Editing an antibody Fv against a bacterial mRNA interferase

The target is a bacterial mRNA interferase: MKEQFEIWLVNLNPSRGTEPGKIRPSVVIQTNLLNQLDHPSTLICPITSQLSDEENILRVKVEGKGTGLEQESEILVDQIRALDNRRFIEKLGKINKEKALELQRKLKAVLDF

The starting Fv, numbered sequentially along each chain, is: VH: QVQLVQSGAEVKKPGASVKVSCKASGYNIKHFAMNWMRQAPGQGLEWMGWISAYFDKITYADKFQGRVTFTLDTSISTAYMELSRLRSDDTAVYYCARNAYDDRGNALEYWGQGTLVTVSS VL: DVVMTQSPLSLPVTLGQPASISCRSSQSLLDDDGKNLLHWYLQKPGQSPQLLIYLASNRLSGVPDRFSGSGSGTDFTLKISRVEAEDVGVYYCMQSLNGLYTFGQGTKLEIK

Every structure and outcome here comes from computation, and none has been measured.

Introducing heavy Y54F + heavy F55V is predicted to leave binding about where it starts. Both edits trim CDR-H2, one removing a hydroxyl and the other replacing an aromatic ring with a small branched side chain. Neither the starting design nor this mutant can be placed reliably on the target, so there are no contacts to compare. The starting design remains the parent, meaning the best design so far and the one each new mutant is made from.

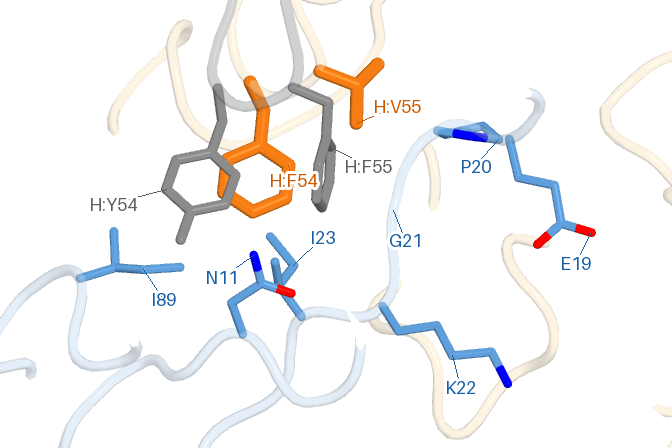
Heavy Y54F + heavy F55V near target N11, G21, I23 and I89, with old side chains in gray, new ones in orange and target residues in blue. Here and below, any dashes link polar atoms that lie close in one sampled model; a bond that most other predictions lack is treated as absent in the text.

Heavy D103S + heavy N106W has no real effect on predicted binding. CDR-H3 gives up a negative charge and gains a large aromatic ring, yet the antibody still has no well-defined position on the target. Neither edit is kept.

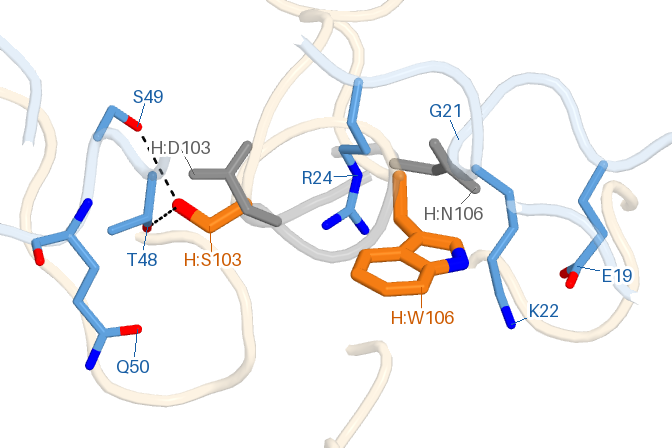
Heavy D103S + heavy N106W, shown with target K22, R24, T48, S49 and Q50.

Applied to the parent, heavy K57R + heavy D103R is expected to disfavor binding. The first edit keeps a positive charge in CDR-H2 but makes it bulkier, while the second reverses a charge in CDR-H3. With the complex uncertain before and after, no contact explains the drop, and the pair is set aside.

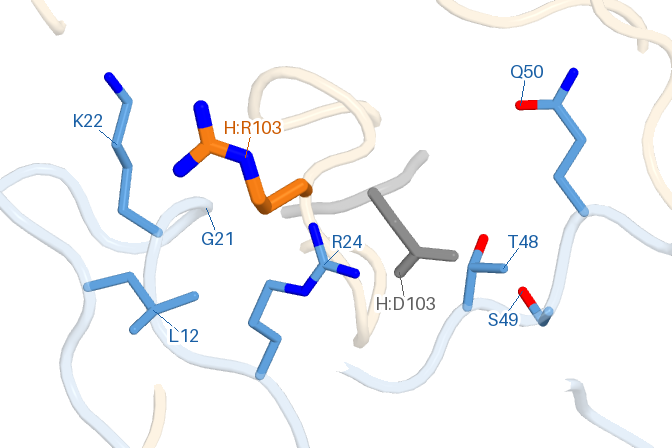
Heavy D103R, shown with target K22, R24, T48, S49 and Q50.

For heavy Y54H, the computed effect on binding is essentially null. This mutant does offer a structural clue, since its CDR-H2 histidine rests against target I89. A ring is a reasonable partner for that hydrophobic strand residue, but the contact brings no clear advantage, and the parent keeps its tyrosine.

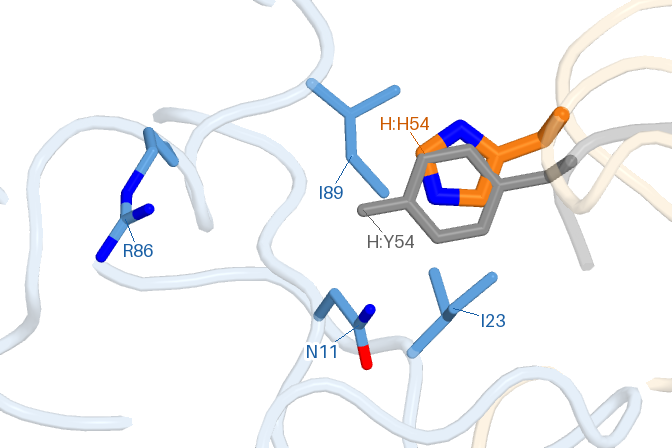
Heavy Y54H, shown with target N11, I23, R86 and I89.

The predicted outcome of heavy R98N + light G99V is a loss of binding. One edit removes a positive charge at the base of CDR-H3, and the other puts a branched side chain on a flexible spot in CDR-L3. Either could disturb its loop, but there is no dependable model of the complex to show how. Both are dropped.

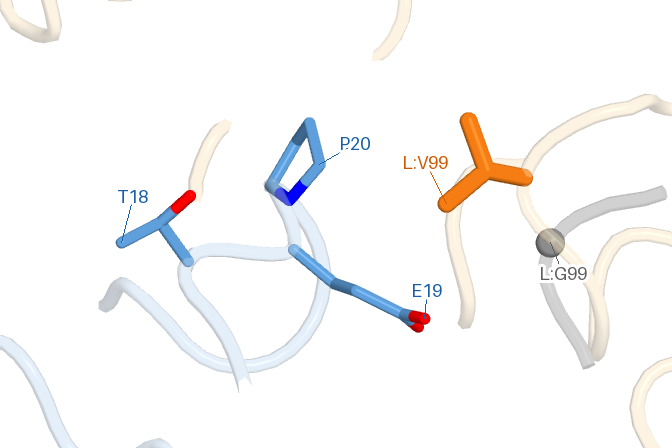
Light G99V, shown with target T18, E19 and P20.

Introducing heavy Y54F + heavy K57D is predicted to lower binding. In CDR-H2, a hydroxyl goes and a positive charge turns negative. Heavy Y54F has already appeared in a neutral pair, which casts some suspicion on the charge reversal, but neither edit is tested alone and the binding geometry remains unresolved. The parent is unchanged.

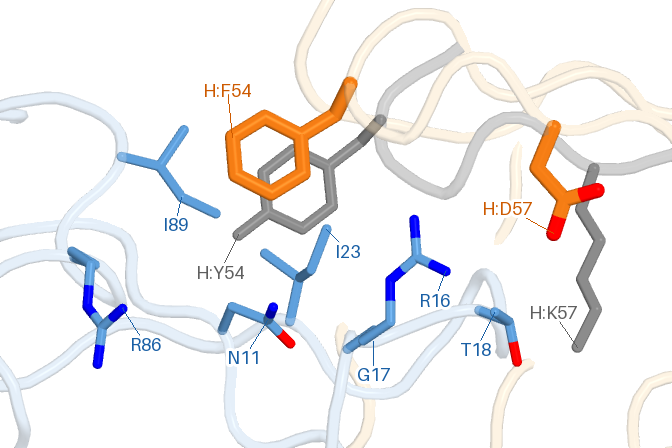
Heavy Y54F + heavy K57D, shown with target N11, R16, T18, I23 and I89.

Heavy R98E + heavy D103A weakens modelled binding. Both edits fall in CDR-H3, reversing one charge and removing another. This is the second mutant to replace heavy R98 and fare worse, which suggests the arginine is useful, although each has a second edit and neither yields trustworthy contacts. The starting design stays.

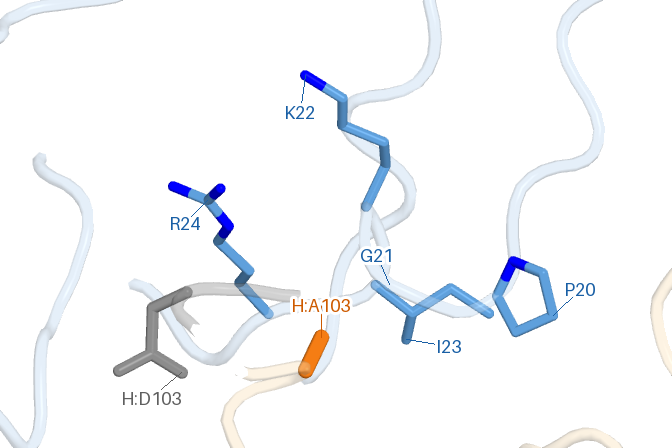
Heavy D103A near target P20 through R24, with the old binder laid onto the new pose.

Applied to the parent, heavy R104M + light N98G favors predicted binding. The antibody now settles into a definite position. Heavy M104 in CDR-H3 lies against target S49, and the backbone of light G98 in CDR-L3 hydrogen bonds to target T18.

Methionine keeps much of arginine's reach without a charge that needs water or a partner, and glycine lets a backbone adopt shapes that other residues resist. Either property might help these loops fit the target, so the credit belongs to the pair. This mutant becomes the parent.

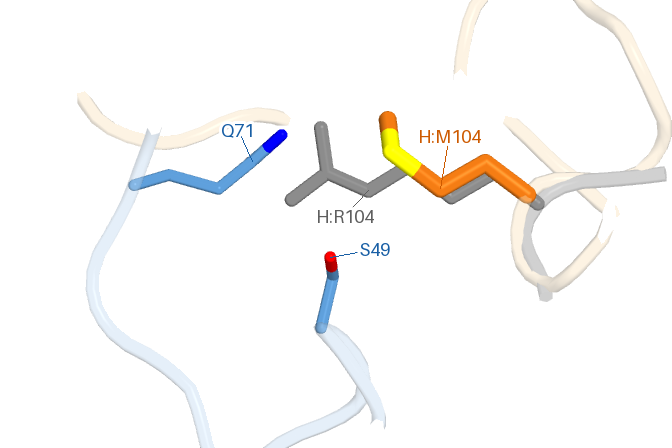
Heavy R104M, shown with target S49 and Q71.

For heavy E109L + light Y54F, the computed effect on binding is favorable. In the parent, heavy E109 in CDR-H3 hydrogen bonds to target Q71 but also sits close to target E70, putting two negative charges together. Leucine gives up the hydrogen bond and only grazes E70, so any benefit from it probably comes from relieving repulsion. In the light framework, the ring at position 54 loses its hydroxyl and shifts from target Q50 to target S49 and Q71.

The surroundings adjust as well. Heavy D102 gains a hydrogen bond to the backbone of target I23, heavy D103 trades one with target T48 for one with S49, and heavy M104 reaches target Q71. Heavy H31 loses touch with target L9. The two edits cannot be judged separately, and both are carried forward.

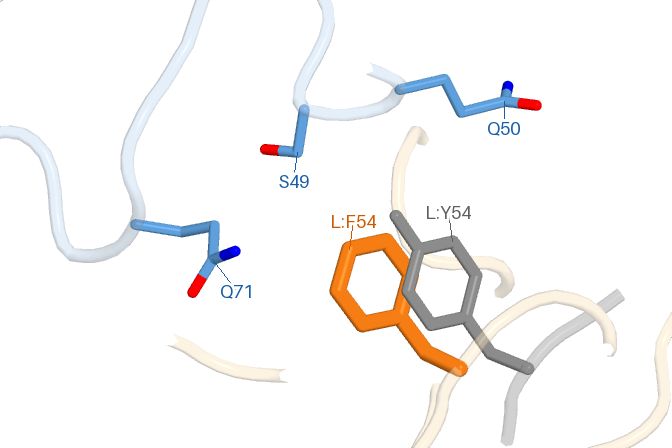
Light Y54F, shown with target S49, Q50 and Q71.

The predicted outcome of heavy S52D is a gain in binding. The CDR-H2 serine has no lasting contact with the target, whereas aspartate hydrogen bonds to the backbone of target G21. Aspartate reaches a little farther and is a good acceptor for a backbone NH, which plausibly suits this target loop.

Heavy W50 also comes to rest on target T18, and heavy D102 now packs against target I23 in place of its hydrogen bond there. The bond from heavy D103 to target S49 disappears, as does a salt bridge between light D33 and target K22. Because this is a single edit, the net gain can be assigned to it, and it joins the parent.

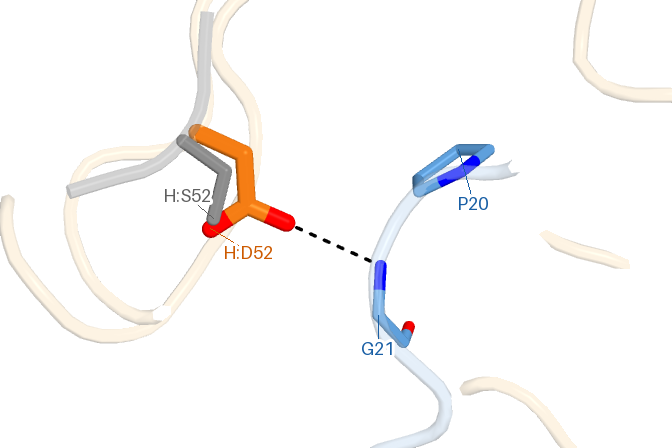
Heavy S52D, shown with target P20 and G21.

Introducing heavy M104R + heavy L109E is predicted to lower binding sharply. These edits restore two starting residues in CDR-H3. In the parent, the methionine lies against target S49 and Q71, and the leucine brushes target E70 and Q71. With both charges back, the complex no longer has a reliable arrangement, even though the other accepted edits are present. This part of the target seems to prefer an uncharged residue at one or both positions, and the parent keeps both.

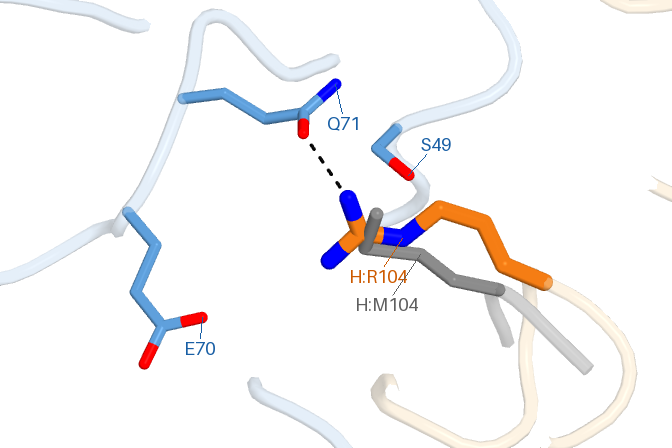
Heavy M104R, shown with target S49, E70 and Q71.

Heavy H31L + heavy A100G improves modelled binding. The CDR-H1 histidine sits against target I89 and E90 and hydrogen bonds to E90. Leucine keeps both packing partners without that bond, and may better match the isoleucine and the hydrocarbon stem of the glutamate. Heavy position 100 makes no persistent target contact as either alanine or glycine, so any contribution is likely to come through the shape of CDR-H3.

Elsewhere, heavy F32 now meets target I23, heavy Y101 hydrogen bonds to the backbone of target E70, and heavy D103 leans on target T48. These gains suggest a closer overall fit, though they do not reveal which edit produces it. Both pass into the parent.

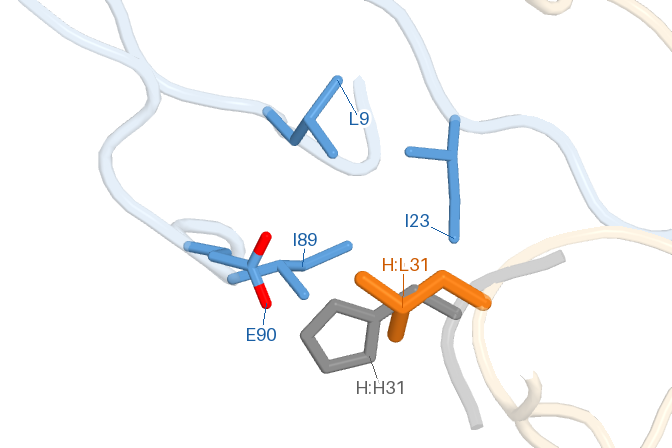
Heavy H31L, shown with target L9, I23, I89 and E90.

Applied to the parent, light G99H is expected to disfavor binding strongly. The CDR-L3 glycine only skims target T18, E19 and P20. Histidine makes fuller contact with T18, and heavy F55 picks up target S15, but heavy D52 and heavy K57 lose their hydrogen bonds to the backbone of target G21 and E19, respectively. Heavy F32 also parts from target I23. The likely explanation is that the added bulk shifts the target loop out of register with CDR-H2, so a local contact costs more than it earns. The glycine stays.

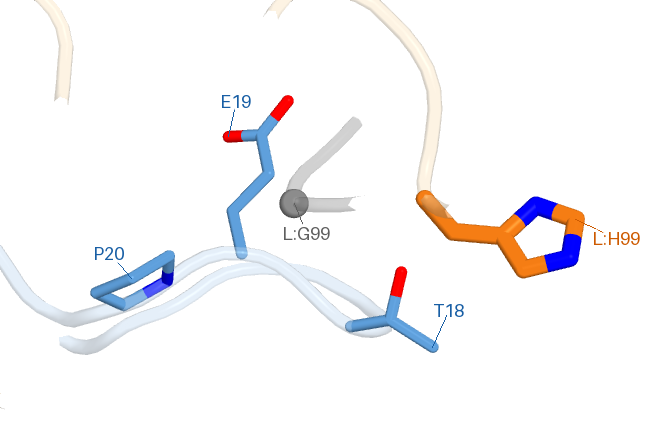
Light G99H, shown with target T18, E19 and P20.

For light F54Q + light G99L, the computed effect on binding is very unfavorable. Glutamine at the framework position hardly reaches target S49, where phenylalanine sits firmly. Leucine in CDR-L3 presses on target T18, much as histidine does, and again the contact of heavy F32 with target I23 and the bond from heavy K57 to the target E19 backbone are lost. So is the bond from heavy Y101 to the target E70 backbone.

Heavy D102 gains a salt bridge with target R24, while heavy D103 packs against R24 and hydrogen bonds to target S49, but these do not make up the difference. The repeated losses point to crowding at light position 99, though removing the aromatic ring may also hurt. Neither edit is kept.

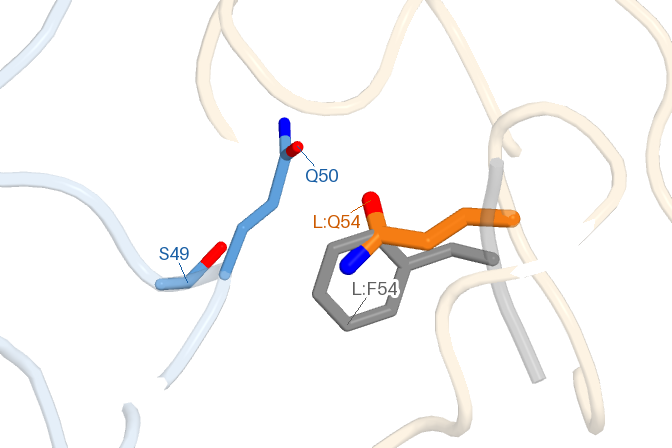
Light F54Q, shown with target S49 and Q50.

The best design overall carries heavy H31L + S52D + A100G + R104M + E109L and light Y54F + N98G. It is predicted to bind far better than the starting Fv, and its interface is modelled with confidence.

Its sequence is: VH: QVQLVQSGAEVKKPGASVKVSCKASGYNIKLFAMNWMRQAPGQGLEWMGWIDAYFDKITYADKFQGRVTFTLDTSISTAYMELSRLRSDDTAVYYCARNGYDDMGNALLYWGQGTLVTVSS VL: DVVMTQSPLSLPVTLGQPASISCRSSQSLLDDDGKNLLHWYLQKPGQSPQLLIFLASNRLSGVPDRFSGSGSGTDFTLKISRVEAEDVGVYYCMQSLGGLYTFGQGTKLEIK

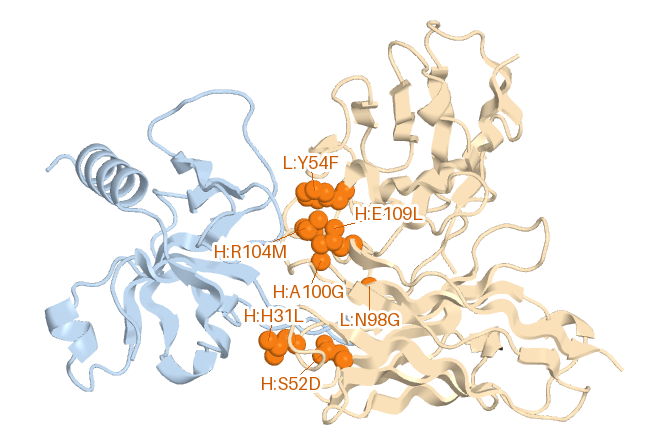
The whole final complex, with the target in pale blue, the binder in pale orange and side chains that differ from the start as orange spheres.

The predictions favor a binder that holds the target loop from S15 to I23 largely by hydrogen bonds, many of them to its backbone. Aspartate at heavy 52 has the clearest support, bonding to target G21. Heavy K57 bonds to target S15 and E19, heavy D102 pairs backbone to backbone with target I23, and light G98 bonds to target T18. Heavy W50 covers target T18 through P20, and light D32 forms a salt bridge with target R16. Beside this loop, the hydrophobic and aromatic side chains of heavy L31, F32, Y54, F55 and Y101 cover a patch formed by target L9, I23, P25 and I89.

Around target S49, E70 and Q71, the models favor uncharged, hydrophobic residues at heavy 104, heavy 109 and light 54, although those preferences all come from paired edits. Polar contacts complete that side, with heavy D103 bonding to target T48 through Q50, light S61 bonding to target Q71 and E72, and heavy R98 forming a salt bridge with target E70.

The predictions argue against placing an acid next to target E70, and suggest caution in replacing heavy R98 or K57, since every pair that does so fares worse. Above all, they favor leaving light 99 as glycine. Every mutant with a larger residue there loses predicted binding, and histidine alone is enough to cause a large drop.